# Designing an antibody against a Eubacterium carrier domain-containing protein

Target, a carrier domain-containing protein from Eubacterium sp.: MDKIYDILRRIKDMEYSEETKLFSSGIMDSFDMVMLVNLLMDEYKIKVSPAHINLENFDTPKKINDYLSRRSPLPLNQV

Starting antibody Fv, with heavy (H:) and light (L:) chains each numbered sequentially: VH: EVQLQESGTELVKPGASVKISCKASGYTFTGYEIHWVKQRPEQGLEWIGYINMLSGRTKYNEKFKVKATLTADQSSSTAYMQLNSLTSEDSAVYFCKRHPILEPFSDYWGQGTTLTVSS VL: DIELTQSPSSLSASLGGKVTITCKASQDAGIFMGWYQHKPGKGPRLLIHYTDRLYPGIPSRFRGSGSGRDYSFSISNLEGGDIATYYCLQLNRGITFGGGTKLEIK

A model of the two together, with the target as the first chain:
Amino acid sequence: MDKIYDILRRIKDMEYSEETKLFSSGIMDSFDMVMLVNLLMDEYKIKVSPAHINLENFDTPKKINDYLSRRSPLPLNQV
Amino acid sequence: EVQLQESGTELVKPGASVKISCKASGYTFTGYEIHWVKQRPEQGLEWIGYINMLSGRTKYNEKFKVKATLTADQSSSTAYMQLNSLTSEDSAVYFCKRHPILEPFSDYWGQGTTLTVSS
Amino acid sequence: DIELTQSPSSLSASLGGKVTITCKASQDAGIFMGWYQHKPGKGPRLLIHYTDRLYPGIPSRFRGSGSGRDYSFSISNLEGGDIATYYCLQLNRGITFGGGTKLEIK
Repeated sequence: MDKIYDILRRIKDMEYSEETKLFSSGIMDSFDMVMLVNLLMDEYKIKVSPAHINLENFDTPKKINDYLSRRSPLPLNQV
Repeated sequence: EVQLQESGTELVKPGASVKISCKASGYTFTGYEIHWVKQRPEQGLEWIGYINMLSGRTKYNEKFKVKATLTADQSSSTAYMQLNSLTSEDSAVYFCKRHPILEPFSDYWGQGTTLTVSS
Repeated sequence: DIELTQSPSSLSASLGGKVTITCKASQDAGIFMGWYQHKPGKGPRLLIHYTDRLYPGIPSRFRGSGSGRDYSFSISNLEGGDIATYYCLQLNRGITFGGGTKLEIK
């Protein structure tokens, strides 16, 4: 979605498509990955499990969007 | 099983250069970074920089940008760090570590290369 | 960059005891805090990653906690093999290590 592209441009200002390989291409490094995870947690109010940080979930904007659609809001604010 | 084998101990004179190697085995070469860390007893651990083993892209700690040059040889799965204009401040143990891009914490470290710069 | 102030710089403790090491970050380190054990002649060994998660194969007597700028690490039921230097590490903004804590066991 547009919000994902805005987050990605804040990390590295370039044009993205839903199929752009972010990490496997070498466009983004491990430092960019940390920033991405932090921004996603803040902007989407979610908790990202370390086990979910992989190419299957994170290597393209489409994969990130699909991952976020499977996530619920951070439950700690409810308790 | 991932293994990182560093070059052996080096004794060098001030003003010289040295090239330290870090050979990776047991995993595919692509999709990871080799990071370099300097260890001295009084200064602890300092991050030097990394090289992406697929693209050759590098990033350096500003403190080491002139001192260190990182290169890679994909055909041998070996990363190199050249240290220039050696002084006694460069005497240290130098570690390489393998860092899959999406795994920011890593337990894949070389055994360390001890560099001694003596006048 | 985030500076890490690790305390204390050295410890002496008894076998079977417990020690606590702290790491104060100059800025929010988020979930990206780790703890390493280092013994001479070997590469550092990862004990705790993502602030409070045991790395696979690490005994539960090692524990991490914290958030924001204040992080703690503890070792319970101290063994002779725990004699080492311990470092905190942050990955939230660049890569920075704490100054280290030398642990001796009597």

Every structure and binding effect described here is predicted by computation, not measured.

## 1. H:Glu33 and H:His99

What happens with H:E33L in CDR-H1 and H:H99L in CDR-H3?

The variant scores below the starting design and is dropped. H:Glu33 hydrogen-bonds to the side chain and backbone of target Ser30, which leucine cannot do; it rests against target Asp29 instead. Position 99 only grazes Ser30 either way. H:Lys59 also loses its salt bridge to Asp29, so lost polar contacts are a plausible cause.

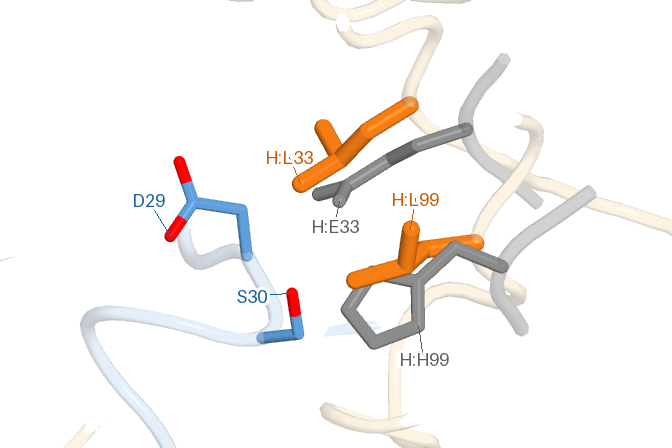
H:E33L and H:H99L near target Asp29 and Ser30, with old side chains gray, new ones orange and target residues blue. Here and below, any dashes link polar atoms that lie close in one sampled model; the text counts only contacts that most of the models share.

## 2. H:Tyr50, H:Arg57 and L:Tyr50

How does the design fare with H:Y50S and H:R57E in CDR-H2, plus L:Y50S in CDR-L2?

The predicted effect is strongly negative, so the start stands. H:Tyr50 loses its hydrogen bond to target Asp29. H:Arg57 gives up a salt bridge to Asp29 and hydrogen bonds to the target backbone at Gly26 and Ile27. L:Ser50 scarcely reaches target Pro50, where tyrosine covered Pro50 and Ile53. The new H:Glu57 pairs with target Lys12, apparently too little compensation.

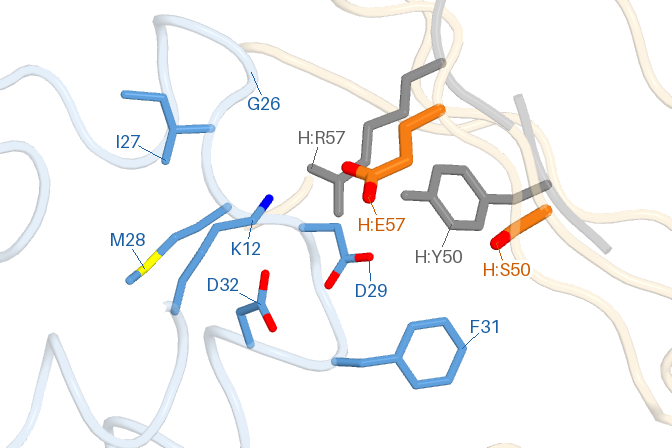
H:R57E and H:Y50S with target Lys12, Gly26, Ile27, Asp29 and Phe31.

## 3. L:Arg53 and L:Ile95

What comes of L:R53Y in CDR-L2 together with L:I95L in CDR-L3?

This variant scores level with the start and is not kept. Tyrosine lies against target Pro50 as arginine did, and leucine takes over isoleucine's contact with target Phe31. Both contacts seem to tolerate a different nonpolar surface.

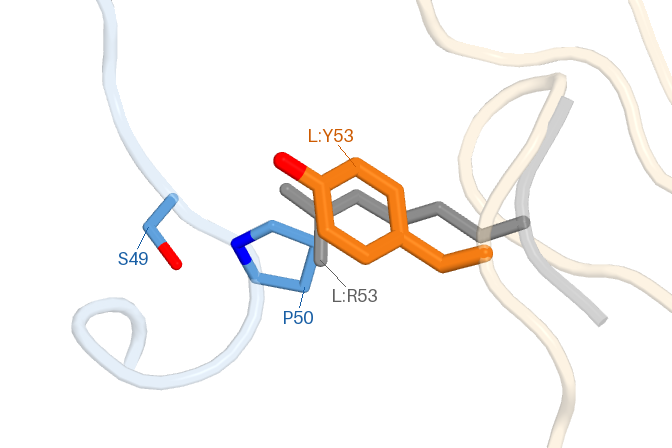
L:R53Y beside target Ser49 and Pro50.

## 4. H:Arg57, H:His99 and L:Gly94

Where do H:R57S, H:H99Y and the CDR-L3 swap L:G94V leave the design?

They score below the start and are discarded. The short H:Ser57 makes none of arginine's bonds to target Gly26, Ile27 and Asp29, and the bridge from H:Lys59 to Asp29 disappears too. H:Tyr99 sits more fully against target Ser30, while L:Val94, like glycine, just brushes target Phe31. A weaker hold on the Asp29 loop is the likeliest explanation.

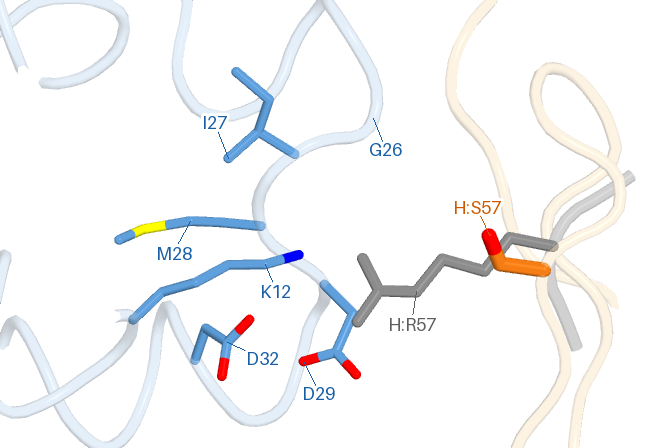
H:R57S with target Lys12, Gly26, Ile27 and Asp29.

## 5. H:Asn52, L:Phe32 and L:Tyr50

What is the effect of H:N52F in CDR-H2, L:F32Y in CDR-L1 and L:Y50I?

The predicted effect is negative, and the start remains in place. H:Phe52 reaches target Gly26 where asparagine had no lasting contact, and L:Tyr32 adds target Asn38 to its contacts with Val34 and Val37. However, L:Ile50 keeps only target Pro50, losing Ile53, and the unchanged H:Arg57 lets go of target Ile27 and Asp29. New contacts may come at the expense of existing ones.

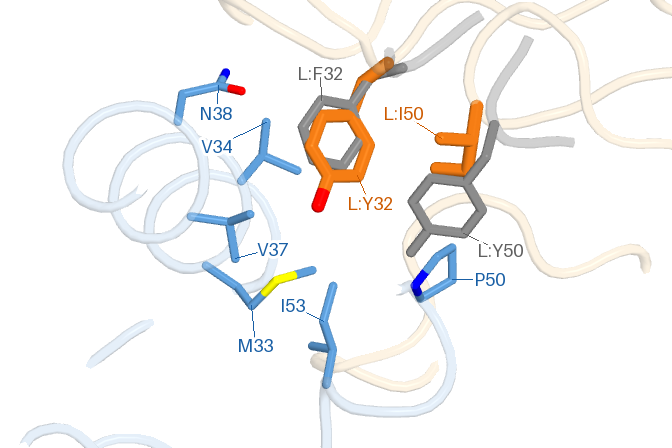
L:F32Y and L:Y50I with target Val34, Val37, Asn38, Pro50 and Ile53.

## 6. L:Leu91

Does L:L91V in CDR-L3 make a difference?

The predicted effect is neutral, and leucine stays. Both side chains only skim target Val34, so shortening this one leaves the interface much as it was.

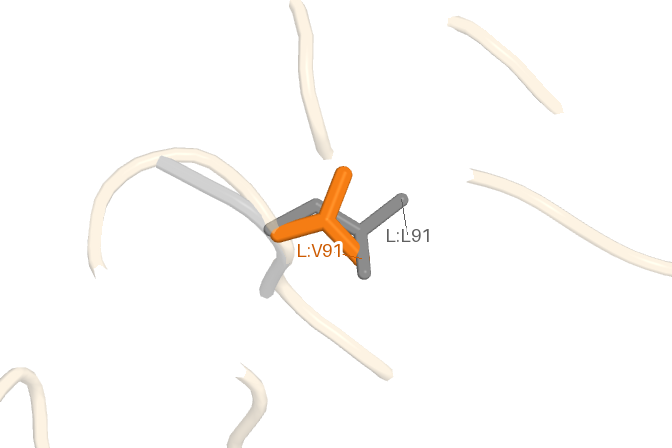
L:L91V, with no target residue close enough to be drawn.

## 7. L:Ile31, L:Phe32 and L:Arg53

What follows from L:I31Y and L:F32W in CDR-L1, combined with L:R53L?

The variant scores above the start and becomes the best design so far. L:Tyr31 keeps isoleucine's contact with target Met41, reaches Pro50 and hydrogen-bonds to the Val48 backbone. L:Trp32 spreads beyond target Val34 and Val37 to Met33 and Asn38, hydrogen-bonding to the latter. L:Leu53 still rests on target Pro50. Tryptophan's broad ring and NH donor suit this largely nonpolar helix face, though the gain belongs to the three swaps together.

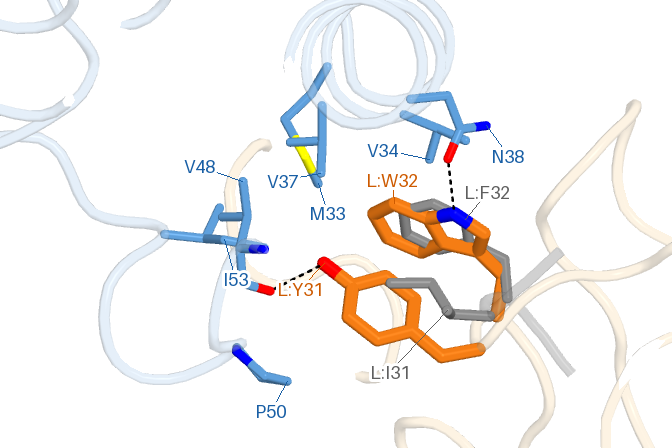
L:F32W and L:I31Y with target Met33, Val34, Val37, Asn38, Val48 and Pro50.

## 8. H:Glu33 and H:Leu102

How do H:E33D and the CDR-H3 swap H:L102F compare with the best design so far?

They score about the same, and neither is retained. The shorter H:Asp33 keeps the hydrogen bond to target Ser30's side chain but not to its backbone. H:Phe102 meets target Phe23, Met33, Ile53, Asn54 and Leu55 as leucine did, and adds Phe58. H:Lys59 loses its bridge to target Asp29. Gains and losses may cancel.

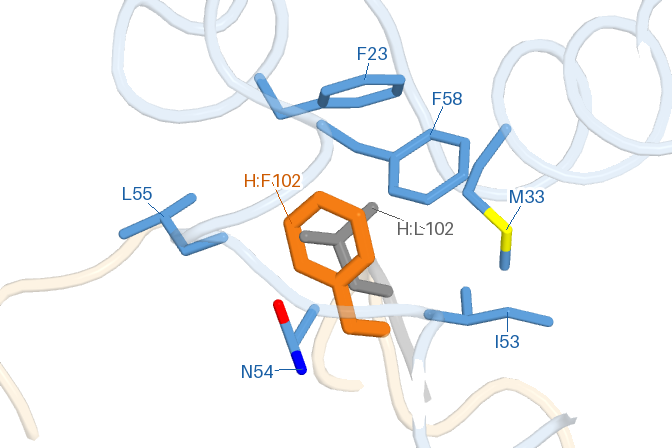
H:L102F among target Phe23, Met33, Ile53, Asn54, Leu55 and Phe58.

## 9. L:Tyr31

What does L:Y31D do on its own?

Its predicted effect is neutral, so tyrosine stays. Aspartate gives up the contacts with target Met41, Pro50 and the Val48 backbone, and forms a salt bridge with target Lys47. Either the trade is even, or this position contributes little.

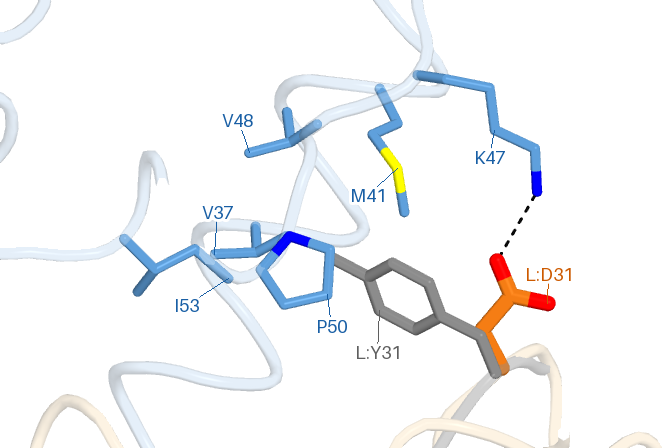
L:Y31D near target Met41, Lys47, Val48 and Pro50.

## 10. H:Tyr50 and L:Asn92

What results from pairing H:Y50H with L:N92S in CDR-L3?

The pair scores on a par with the best design so far and is set aside. Histidine, also a ring that can donate a hydrogen bond, preserves tyrosine's bond to target Asp29 and its packing against Asp29 and Phe31. L:Ser92 loses asparagine's hydrogen bond to target Asn38, which suggests that bond is dispensable here.

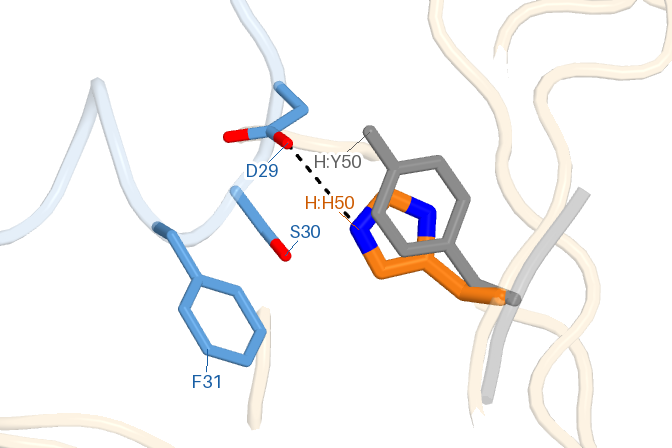
H:Y50H with target Asp29, Ser30 and Phe31.

## 11. H:Ile101, H:Pro104 and L:Leu53

How does the design respond to H:I101D and H:P104Y in CDR-H3, along with L:L53E?

The variant scores below the best design so far and is dropped. H:Ile101 nestles against target Phe23, Asp29 and Ser30; aspartate instead meets Asn54 and Leu55, hydrogen-bonding to the Leu55 backbone. H:Tyr104 adds target Ser30 to proline's contact with Met33, and L:Glu53 stays on target Pro50. A carboxylate probably fits poorly between a phenyl ring and another acid, although losing proline could also loosen the loop.

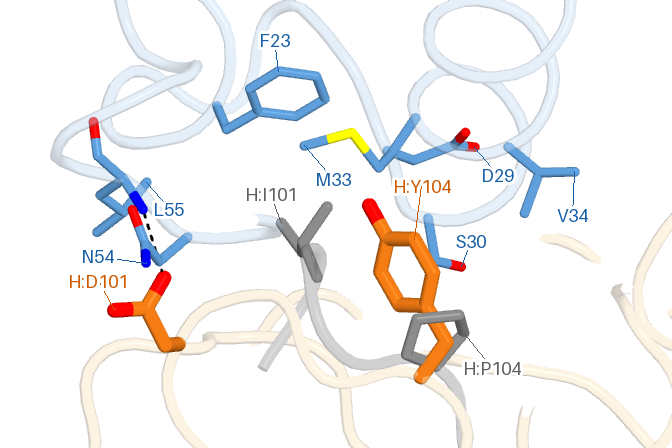
H:I101D and H:P104Y with target Phe23, Asp29, Ser30, Met33, Asn54 and Leu55, the old binder laid onto the new pose.

## 12. H:Ile101 and L:Gly94

What about H:I101V together with L:G94R?

No clear change is predicted, and neither swap is kept. Valine, branched and nonpolar like isoleucine, maintains the contacts with target Phe23, Asp29 and Ser30. L:Arg94 leans on target Phe31, which glycine hardly reached, without visible benefit.

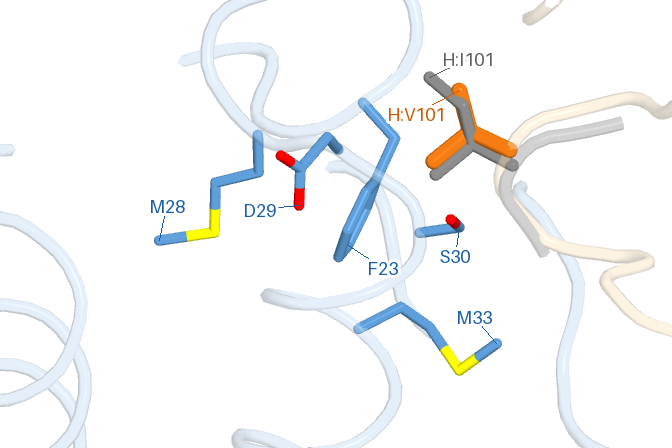
H:I101V beside target Phe23, Asp29 and Ser30.

## 13. H:Glu103

What happens when H:E103Q is made in CDR-H3?

The predicted effect is positive, and this variant becomes the best design so far. Glutamate had no lasting contact with the target, whereas glutamine hydrogen-bonds to the backbone of target Pro50 and Ile53. The likely reason is that its amide can donate hydrogen bonds to backbone carbonyls, which a carboxylate of nearly the same shape cannot.

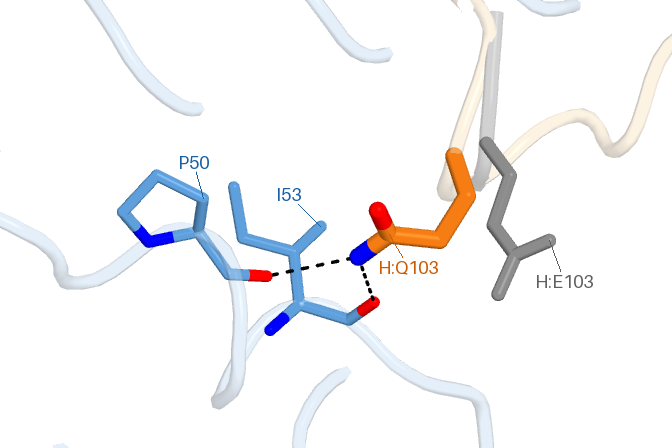
H:E103Q with target Pro50 and Ile53.

## 14. H:Thr30 and L:Tyr31

With H:Gln103 in place, what comes of H:T30V in CDR-H1 plus L:Y31D?

The variant ties with the best design so far, which is retained. H:Val30 touches target Ser24 as threonine did. L:Asp31 sheds tyrosine's contacts with target Met41, Val48 and Pro50, and this time forms no salt bridge. That favors the reading that L:Tyr31 contributes little.

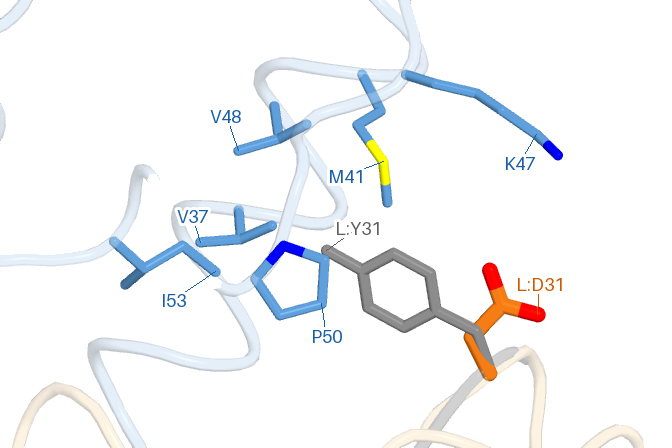
L:Y31D near target Met41, Lys47, Val48 and Pro50.

## 15. H:Gly31 and H:His99

How does H:G31L in CDR-H1 fare alongside H:H99L?

This pair scores above the best design so far and is carried forward. Glycine only skirted target Phe23 and Ser24, while H:Leu31 settles against the nonpolar Phe23 and Leu55. Position 99 still just grazes target Ser30. The new hydrophobic packing may outweigh the loss of H:Thr30's contact with target Ser24 and H:Leu102's with Met33, but the two swaps are not separated.

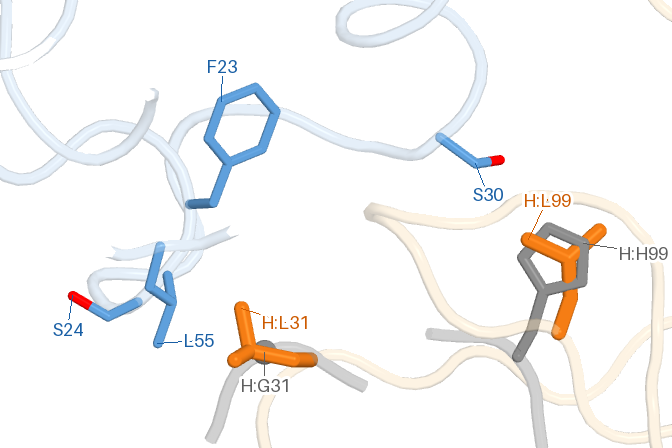
H:G31L and H:H99L with target Phe23, Ser24, Ser30 and Leu55.

## 16. H:Leu99

What is the effect of H:L99A alone?

It is predicted to be negative, so leucine stays. Losing a glancing contact with target Ser30 hardly explains this. Elsewhere, though, H:Leu31 moves from target Phe23 to Ser24, and H:Gln103 loses its bond to the target's Pro50 backbone, even as H:Leu102 regains Met33. H:Leu99 may therefore help hold the heavy-chain loops in position.

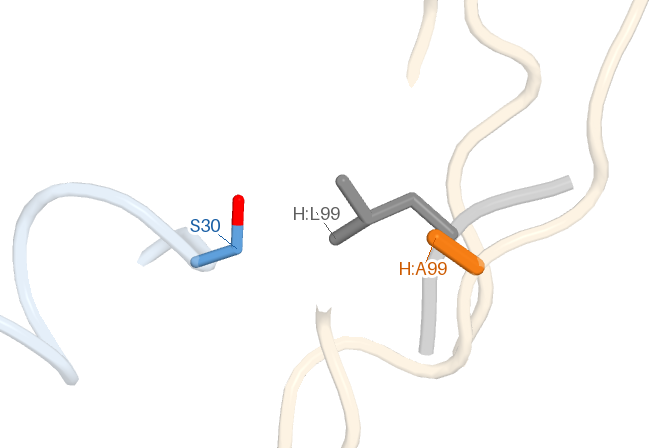
H:L99A near target Ser30.

## 17. L:Tyr31

Where does L:Y31L leave the design?

It scores level with the best design so far and is not adopted. Leucine keeps the contact with target Met41 but loses tyrosine's contact with Lys47 and hydrogen bond to the Val48 backbone. Since aspartate is tolerated too, the gain in variant 7 probably owes more to L:F32W or L:R53L.

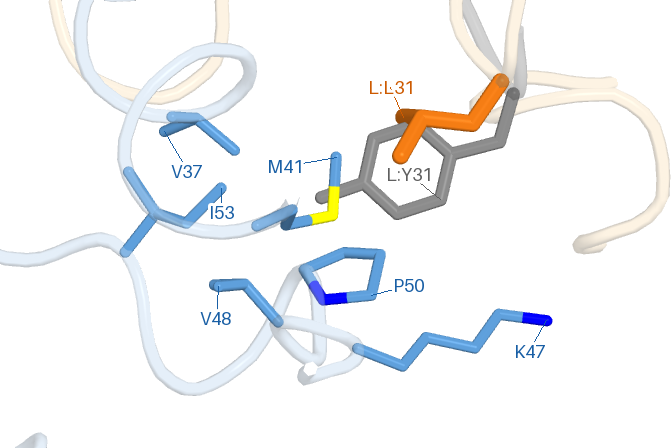
L:Y31L near target Met41, Lys47 and Val48.

## 18. H:Ile101

What does H:I101P do?

Proline scores below isoleucine and is rejected. It keeps the contact with target Asp29 but loses Phe23. H:Leu31 also leaves target Phe23 and Leu55, and H:Gln103 releases the Pro50 backbone; a new bridge from H:Arg57 to target Asp32 does not make up the difference. Proline's constrained backbone may reshape CDR-H3. Like aspartate, and unlike valine, it fails to cover Phe23.

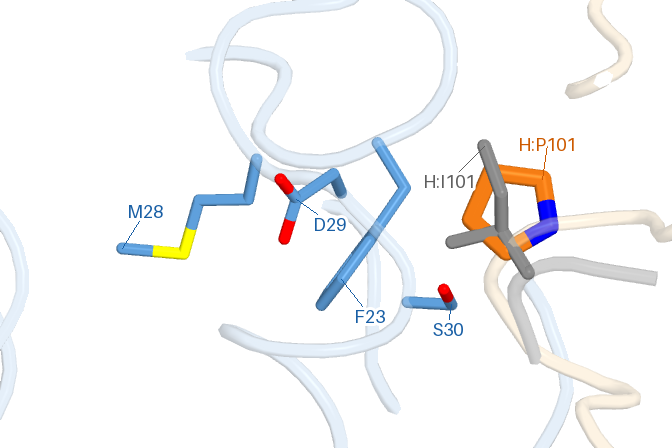
H:I101P with target Phe23, Met28, Asp29 and Ser30.

## What this target wants from a binder

The best design overall is variant 15, carrying L:I31Y, L:F32W, L:R53L, H:E103Q, H:G31L and H:H99L. It scores far above the start, and its interface is predicted with confidence.

Final sequence: VH: EVQLQESGTELVKPGASVKISCKASGYTFTLYEIHWVKQRPEQGLEWIGYINMLSGRTKYNEKFKVKATLTADQSSSTAYMQLNSLTSEDSAVYFCKRLPILQPFSDYWGQGTTLTVSS VL: DIELTQSPSSLSASLGGKVTITCKASQDAGYWMGWYQHKPGKGPRLLIHYTDLLYPGIPSRFRGSGSGRDYSFSISNLEGGDIATYYCLQLNRGITFGGGTKLEIK

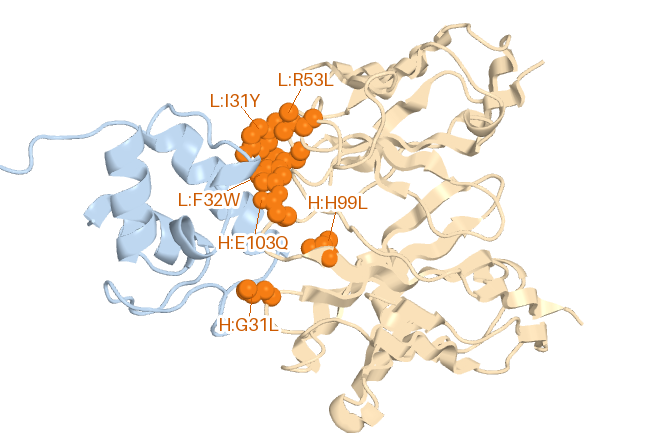
The whole final complex, with the target pale blue, the binder pale orange and side chains that differ from the start as orange spheres.

The predictions favor nonpolar cover for target Phe23 and Leu55, supplied by leucine at H:31, isoleucine or valine at H:101, and leucine or phenylalanine at H:102. Beside these, they favor a neutral hydrogen-bond donor at H:103 for the backbone of target Pro50 and Ile53, and leucine over alanine at H:99.

Around target Asp29 and Ser30, they favor polar partners: an acid at H:33, tyrosine or histidine at H:50, and the basic H:Arg57 and H:Lys59. In the final model, H:Lys59 holds the salt bridge to Asp29 and H:Arg57 bonds to the target's Gly26 backbone. Target Phe31 is covered by H:Trp47, H:Tyr50, H:Lys59 and L:Ile95.

On the light chain, the favored design has a large aromatic, L:Trp32, across the target helix from Met33 to Asn38, and L:Tyr50 against target Pro50. Positions L:31, L:91 and L:92 appear tolerant.

The predictions argue against proline at H:101 and alanine at H:99. Less directly, since these swaps came in combinations, they disfavor an acid at H:101, leucine at H:33, replacing H:Arg57 and shrinking either chain's Tyr50 to a nonaromatic residue.